# Side-chain replacements in a nanobody designed against a HEAT repeat protein

The target was a HEAT repeat domain-containing protein, of which the sequence used may represent a single domain. The site lay across helices and a loop, and combined aromatic and aliphatic side chains with several acidic ones.

Target sequence: MNKTDSMAFLRAQQPLPDDDQLSQDLIDAYDVARRLFVADPDRAALSLFLRSFGTGDGWGVYPLVEDVFHACDRSDTVAAIREALEDPTLPDGSRYWVTQLAAAFPDSTLREGLARSLRSAHPDVREAAEMALEMLDRHATR

Starting nanobody (VHH) sequence: DVQLQESGGGLVQAGGSLRLSCAASGSIDSFLIVGWWRQAPGKEREFVARIGGNGDTRLADSVKGRFTISIDSAENTLALQMNRLKPEDTAVYYCFAYGVGSYWGQGTQVTVSS

Predicted complex (target, then binder):
């Protein structure tokens, strides 16, 4: 699958089905797209990945998406995470994983988005937001 | 940093069994996701099994019914019981844990001879 096909695939998965409705073929294609953008970074894919997370952990693949963000410039990564956290249309499953990603890229500009995650109806999202703010506070005191 | 160490790999004949263990430097119960991935020669790393944050287990279709994933809280280890092994199961098996960030073990070789 080339970059153009991988972008089209991601646009079709906003978000992926929940874990109980995933298939092996679907998650394998998602992991191929993830590996492609790790090897050939493209900031245009960041917004798509941030809205791709269905409910669950993608059979263990969603944590690995962090590598896509490490492969891009930090400023692009932080800007994309901020935009997603502050987006009122962000899918519920995606808010959890975007909040987890915020903990990996601490930046003071993420506080407003993390405050939205703290007010989520979902306890897992609130817990992730507490951790991300703790990591941000540790980063700020350096 | 979390340290993960696999053990239990080796050479086994087709139809045989192996039990892999993964010891963690921190509490294994504190991770959101723990699991196993494998990489065969010349292939991409592939998912094998995981235990998620709600305790739910998922196994890849290729190992379902043959492999079992479990946590031994008393020993602080993640285990993979591998039964009815096939040559296609030959790979390096990696322990994986996710909490704040992802952690990988060094891998343990499993070789299944026909």
């Amino acid at each position: 699958m080339n970059k153009t096909d991988s972008m089209a695939f991601l646009r079709a998965q906003q978000p992926l089905p929940d874990d109980d409705q995933l298939s092996q073929d679907l998650i394998d294609a998602y992991d191929v797209a993830r590996r492609l953008f790790v090897a050939d970074p493209d900031r245009a894919a960041l917004s798509l990945f941030l809205r791709s997370f269905g409910t669950g952990d993608g059979w263990g693949v969603y944590p690995l998406v962090e590598d896509v963000f490490h492969a891009c410039d930090r400023s692009d990564t932080v800007a994309a995470i901020r935009e997603a956290l502050e987006d009122p249309t962000l899918p519920d499953g995606s808010r959890y994983w975007v909040t987890q990603l915020a903990a990996a890229f601490p930046d003071s500009t993420l506080r407003e988005g993390l405050a939205r995650s703290l007010r989520s109806a979902h306890p897992d999202v609130r817990e992730a937001a507490e951790m991300a703010l703790e990591m941000l506070d540790r980063h700020a005191t350096r | 940093d979390v340290q993960l160490q696999e053990s239990g790999g080796g050479l086994v004949q087709a139809g045989g069994s192996l039990r892999l263990s993964c010891a963690a430097s921190g509490s294994i119960d504190s991770f959101l996701i723990v699991g196993w991935w494998r990489q065969a020669p010349g292939k991409e790393r592939e998912f094998v099994a995981r235990i998620g944050g709600n305790g739910d287990t998922r196994l890849a279709d290729s190992v379902k019914g043959r492999f079992t994933i479990s946590i031994d809280s008393a020993e602080n280890t993640l285990a993979l019981q591998m039964n009815r092994l096939k040559p296609e199961d030959t790979a390096v098996y990696y322990c994986f844990a996710y909490g704040v960030g992802s952690y990988w073990g060094q891998g343990t070789q499993v070789t299944v001879s026909s």

All structures were predicted, and all effects on binding were computed from those models rather than measured. Residues were numbered sequentially along each chain, not by an antibody convention.

In the starting model, Arg50 in the binder's CDR2 formed salt bridges with target Asp19 and Asp57, and binder Arg58 paired with target Asp20. Both arginines, along with framework Phe47, rested against target Trp59. Ile33 in CDR1 touched target Asp57 and Pro63, while Tyr98 in CDR3 lay against target Pro63 and Trp97. Binder Trp37, Phe96 and Trp104 gathered around target Leu64, with Trp37 also reaching target Val61. Framework Glu44 and Arg45 engaged target Arg35 through a salt bridge and a backbone hydrogen bond, respectively.

Each candidate was built from, and compared with, the best design at that point, termed the working design.

## 1. Ile33 to Val

Replacing binder Ile33 with Val was predicted to weaken binding. The isoleucine had packed against target Asp57 and Pro63, whereas the candidate could not be placed reliably on the target. Valine is shorter by one carbon and may have filled that space less well. The starting sequence remained the working design.

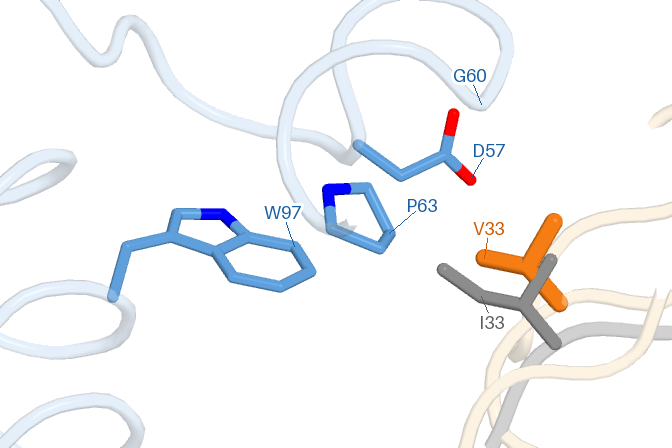
Ile33 to Val beside target Asp57, Gly60, Pro63 and Trp97, with the old side chain in gray, the new one in orange and target residues in blue. Each close-up shows one of several predicted models, with close polar atoms joined by dashes; the description keeps to bonds found in a majority of the models.

## 2. Arg50 to Lys and Gly101 to Asp

The candidate carrying Arg50 to Lys and Gly101 to Asp ranked far worse and was discarded. Arg50 had bridged target Asp19 and Asp57 and leaned on Trp59, while Gly101 in CDR3 had no consistent partner. The new complex was too uncertain to interpret. Lysine retains the charge but lacks the broad guanidinium group suited to spanning carboxylates, and an added aspartate could have been repelled by the acidic site. The two effects could not be separated.

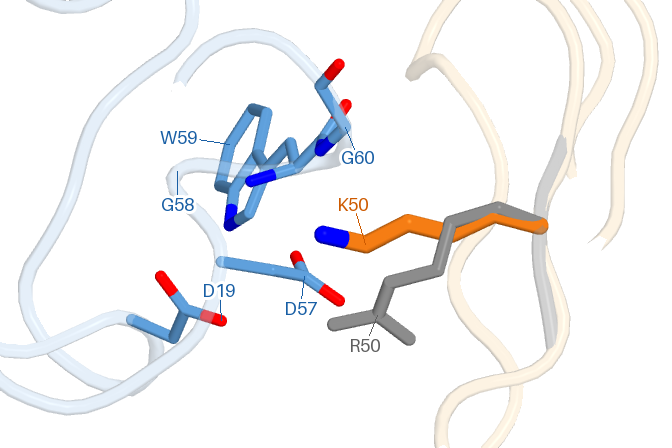
Arg50 to Lys, superimposed on the earlier design's pose, with target Asp19, Asp57 and Trp59.

## 3. Ile33 to Tyr and Tyr98 to Phe

Ile33 to Tyr together with Tyr98 to Phe was computed to be strongly unfavorable. Both original residues had touched target Pro63, with Ile33 also against Asp57 and Tyr98 against Trp97. No dependable binding mode emerged afterward. A bulky ring at position 33, the missing hydroxyl at 98, or both might have been responsible, and neither replacement was kept.

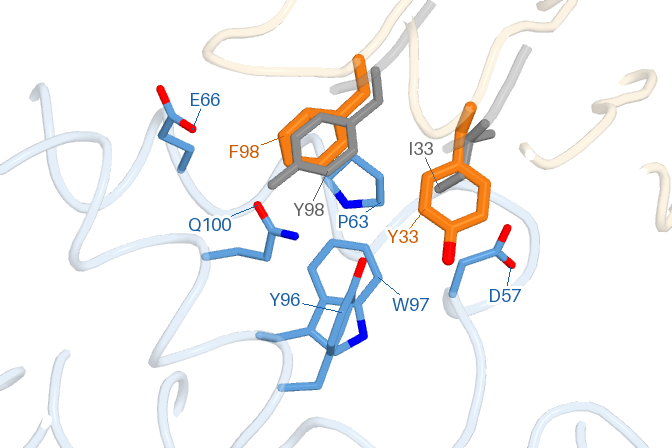
Ile33 to Tyr and Tyr98 to Phe near target Asp57, Pro63, Trp97 and Gln100.

## 4. Phe96 to Trp and Val100 to Leu

With Phe96 to Trp and Val100 to Leu, both in CDR3, predicted binding was much stronger. Phe96 had contacted only target Leu64, but the larger indole also covered Gly60 and Pro63. Val100 had made no lasting contact, whereas leucine reached target Met131. Both changes plausibly buried more nonpolar surface, although this candidate alone did not reveal their shares. The pair entered the working design.

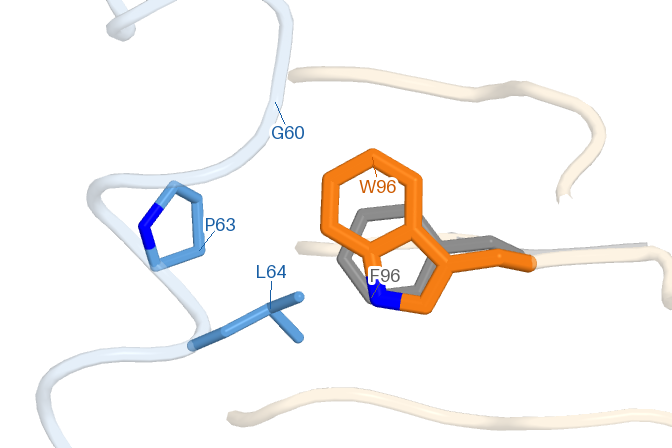
Phe96 to Trp with target Gly60, Pro63 and Leu64.

## 5. Arg58 to Phe and Tyr98 to Phe

Combining Arg58 to Phe with Tyr98 to Phe gave a candidate far inferior by the score, and it was dropped. In the working design, Arg58 lay against target Trp59, and Tyr98 against target Pro63 and Trp97. Phenylalanine could in principle preserve such packing, yet the model gave no trustworthy arrangement. Loss of the charge or the hydroxyl may have mattered, but the packing contacts did not explain the result.

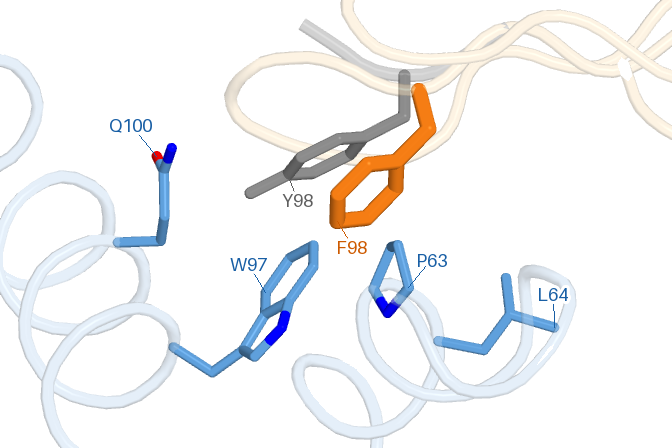
Tyr98 to Phe, overlaid on the earlier design's pose, with target Pro63, Leu64, Trp97 and Gln100.

## 6. Leu32 to Thr and Tyr98 to Asp

Leu32 to Thr and Tyr98 to Asp were jointly predicted to weaken binding greatly. Leu32 in CDR1 had only grazed target Tyr96 and Gln100, while the Tyr98 ring had rested on target Pro63 and Trp97. New contacts could not be assigned with confidence. A short, charged aspartate seemed poorly suited to those nonpolar rings, though the threonine could also have contributed. Neither was retained.

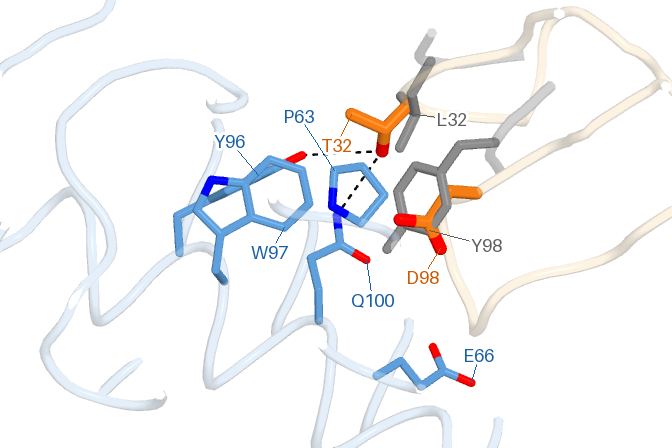
Tyr98 to Asp and Leu32 to Thr among target Pro63, Glu66, Tyr96, Trp97 and Gln100.

## 7. Gly53 to Asn

The CDR2 replacement Gly53 to Asn ranked worse. Glycine had no regular contact with the target, and asparagine merely brushed target Tyr96. So marginal a contact may not have repaid the cost of partly shielding a polar amide from water. The working design was unchanged.

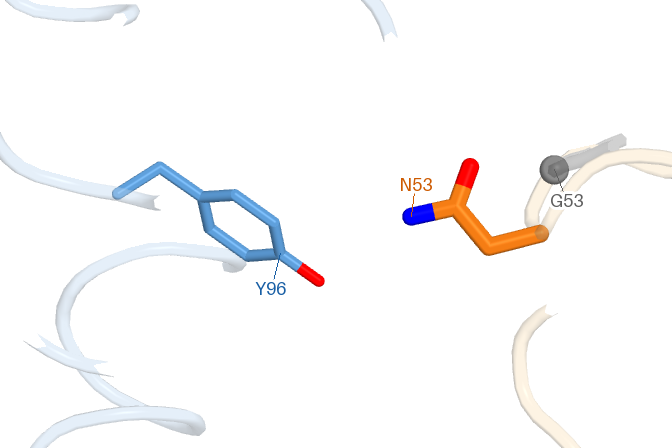
Gly53 to Asn next to target Tyr96.

## 8. Tyr98 to Met and Leu100 to Met

After Tyr98 to Met and Leu100 to Met, predicted binding was much weaker. Tyr98 had covered target Pro63 and Trp97, and Leu100 had touched target Met131, but the candidate's position on the target was uncertain. Methionine is hydrophobic, yet its flexible chain may have substituted poorly for a flat ring, a branched side chain, or both. The candidate was set aside.

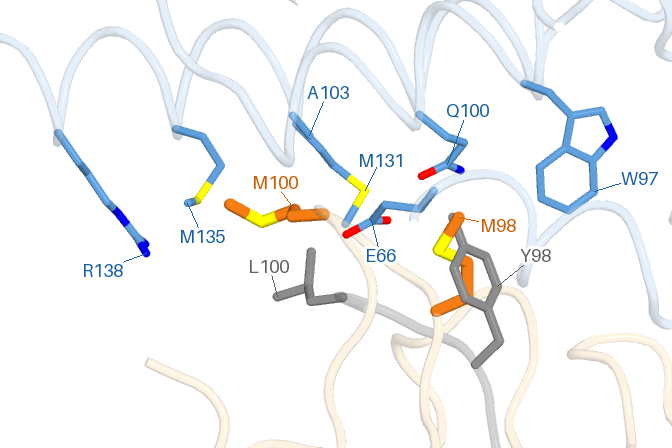
Tyr98 to Met and Leu100 to Met with target Trp97, Gln100, Met131 and Met135.

## 9. Gly53 to Arg

Gly53 to Arg was computed to be favorable. Where glycine had offered no stable contact, arginine lay along target Tyr96 and formed a salt bridge with target Asp124. Its length and positive charge probably explained the contrast with the shorter, neutral asparagine, which had not engaged that carboxylate. Arg53 was carried forward.

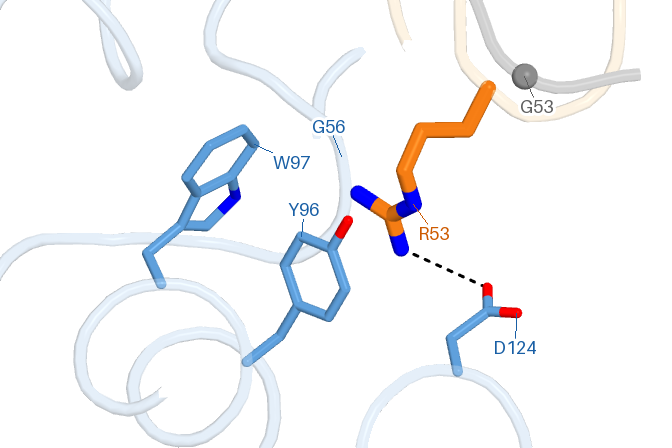
Gly53 to Arg with target Gly56, Tyr96, Trp97 and Asp124.

## 10. Asn54 to His

The neighboring replacement, Asn54 to His, was superior by the score. Asparagine had lacked a consistent partner, whereas histidine formed a hydrogen bond with target Asp124, the residue already paired with binder Arg53. The imidazole presumably held a donor at a more suitable distance or angle than the amide had. His54 joined the working design.

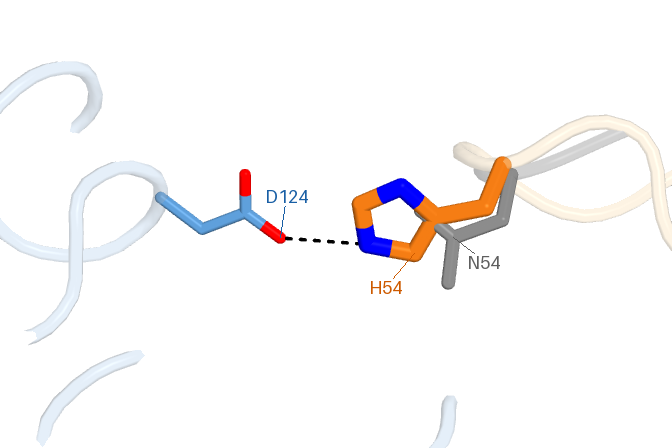
Asn54 to His beside target Asp124.

## 11. Trp96 to Phe and Ser102 to Thr

Reverting Trp96 to Phe while changing Ser102 to Thr produced a candidate that ranked worse. Phenylalanine still contacted target Pro63 and Leu64 but no longer Gly60. Ser102 in CDR3 had skimmed target Pro63 and Leu64, and threonine packed against Pro63. Binder Ile33 and Trp37 also gained contacts with target Pro63 and Val61, respectively. The decline despite these gains was consistent with a benefit from the indole, although the threonine's effect was not isolated. Trp96 and Ser102 stayed.

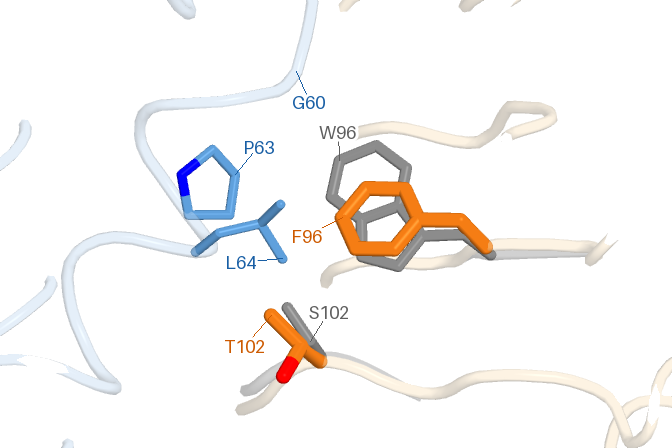
Trp96 to Phe and Ser102 to Thr with target Gly60, Pro63 and Leu64.

## 12. Tyr98 to Thr

On its own, Tyr98 to Thr was predicted to weaken binding substantially. In the working design, tyrosine packed against target Pro63, Trp97 and Gln100 and also hydrogen-bonded to Gln100. Threonine kept only the Pro63 contact. Elsewhere, binder Asp61 lost its packing against target Gln24, as did binder Trp104 against target Leu64, while Ile33 and Trp37 again picked up target Pro63 and Val61. These shifts suggested that the large ring helped to seat the whole nanobody. Tyrosine was retained.

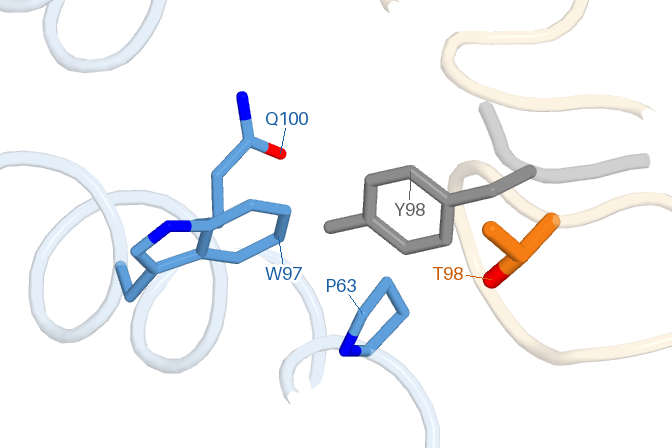
Tyr98 to Thr with target Pro63, Trp97 and Gln100.

## 13. Arg50 to Asn and Tyr98 to Ile

Arg50 to Asn paired with Tyr98 to Ile ranked far worse and yielded no reliable complex. Neutral asparagine could not reproduce the arginine's salt bridges to target Asp19 and Asp57. Isoleucine lacked both the ring that had met target Pro63 and Trp97 and a side-chain group able to hydrogen-bond with target Gln100. Either loss might have sufficed, and the candidate was rejected.

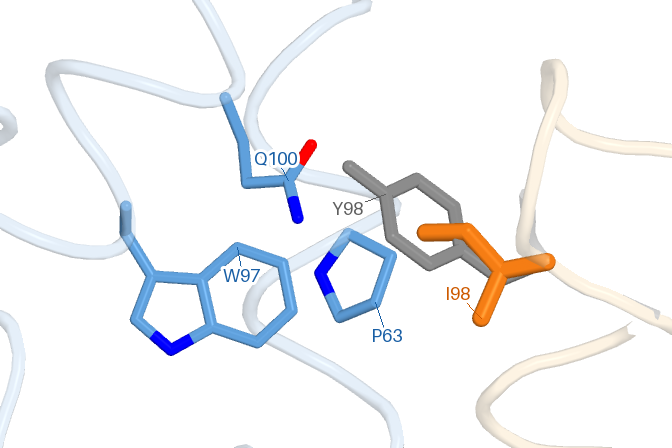
Tyr98 to Ile, placed on the earlier design's pose, with target Pro63, Trp97 and Gln100.

## 14. Arg58 to Val

Arg58 to Val left predicted binding essentially unchanged. Valine preserved the packing against target Trp59 but gave up the salt bridge to target Asp20, and the hydrogen bond from binder Tyr98 to target Gln100 also disappeared. Those polar contacts may have contributed little net energy, as is common where water competes for them. The working design kept Arg58.

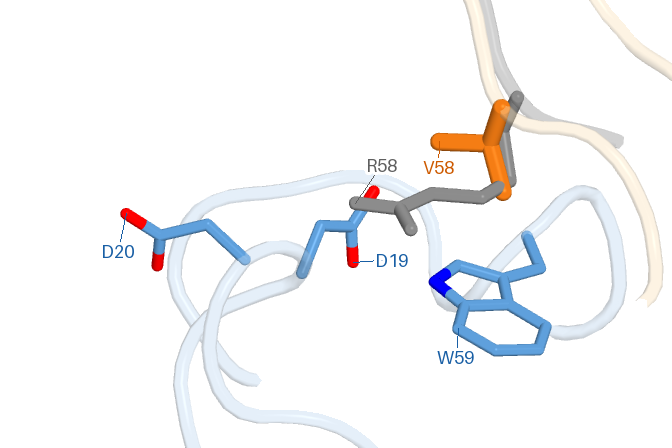
Arg58 to Val near target Asp19, Asp20 and Trp59.

## 15. Ile33 to Glu

Ile33 to Glu was computed to be highly unfavorable and was not adopted. By this stage, isoleucine rested against target Asp57 and Trp97, and the glutamate variant had no credible placement. Together with the valine result, this suggested a need for a well-fitted nonpolar side chain, with repulsion from target Asp57 a possible further penalty.

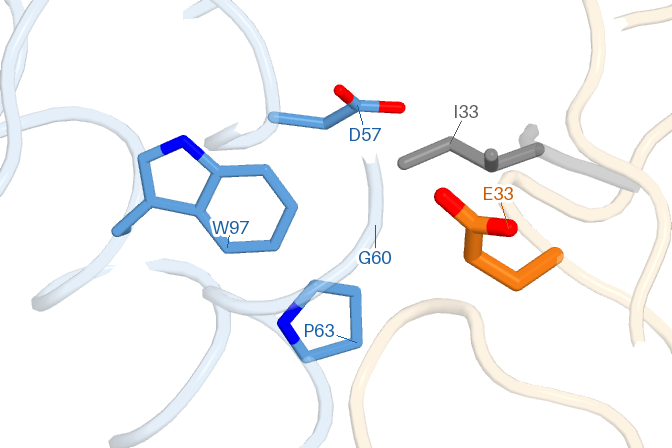
Ile33 to Glu with target Asp57, Gly60, Pro63 and Trp97.

## 16. Gly101 to Pro

The Gly101 to Pro candidate ranked about level with the working design. Glycine and proline each made only glancing contact with target Glu66. The loop apparently accommodated a more rigid residue without gaining an interaction, and glycine remained.

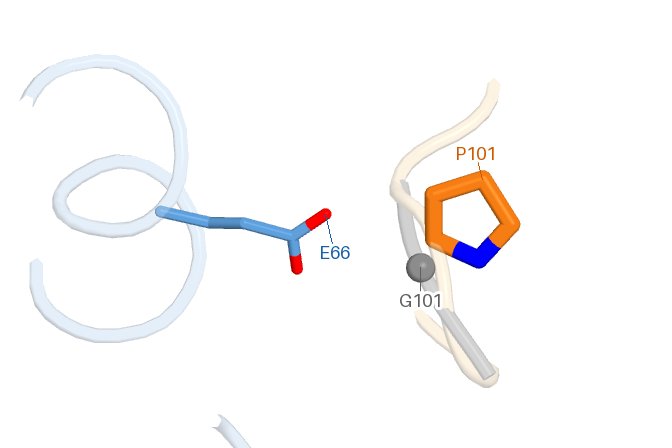
Gly101 to Pro beside target Glu66.

## The final design and the target's preferences

The best design overall carried Gly53 to Arg, Asn54 to His, Phe96 to Trp and Val100 to Leu. It ranked far better than the starting nanobody, and its interface was predicted with confidence.

Final sequence: DVQLQESGGGLVQAGGSLRLSCAASGSIDSFLIVGWWRQAPGKEREFVARIGRHGDTRLADSVKGRFTISIDSAENTLALQMNRLKPEDTAVYYCWAYGLGSYWGQGTQVTVSS

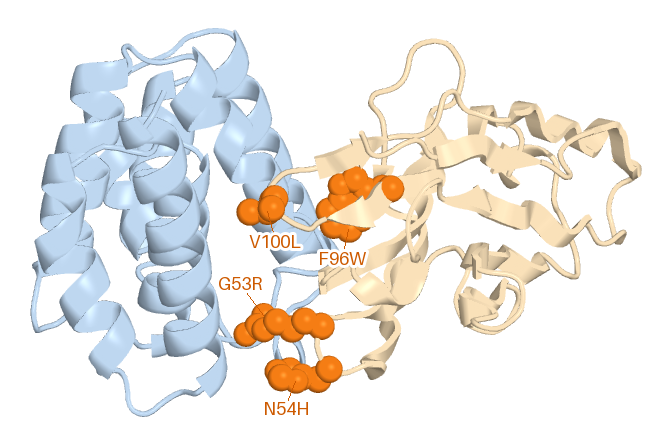
The whole final complex, with the target in pale blue, the binder in pale orange and side chains differing from the start as orange spheres.

The predictions favored a core of aromatic and nonpolar residues. Binder Trp96 covered target Gly60, Pro63 and Leu64, with framework Trp37 and Trp104 also against Leu64, and binder Leu100 reached target Met131 and Met135. Tyrosine was preferred at binder position 98, against target Pro63, Trp97 and Gln100. Every candidate lacking it ranked far worse, although only threonine was tested alone.

Around this core, the predictions favored cationic groups and hydrogen-bond donors facing the target's aspartates: Arg50 toward Asp19 and Asp57, and Arg53 and His54 toward Asp124. Framework Glu44, Phe47 and Asp61 contacted target Arg35, Trp59 and Gln24, respectively, but were never varied. Binder position 58 tolerated valine, and position 101 tolerated proline. The models argued against a smaller or acidic residue at 33, a short neutral amide at 53, removal of the ring at 98 and, on the evidence of paired replacements only, loss of arginine at 50.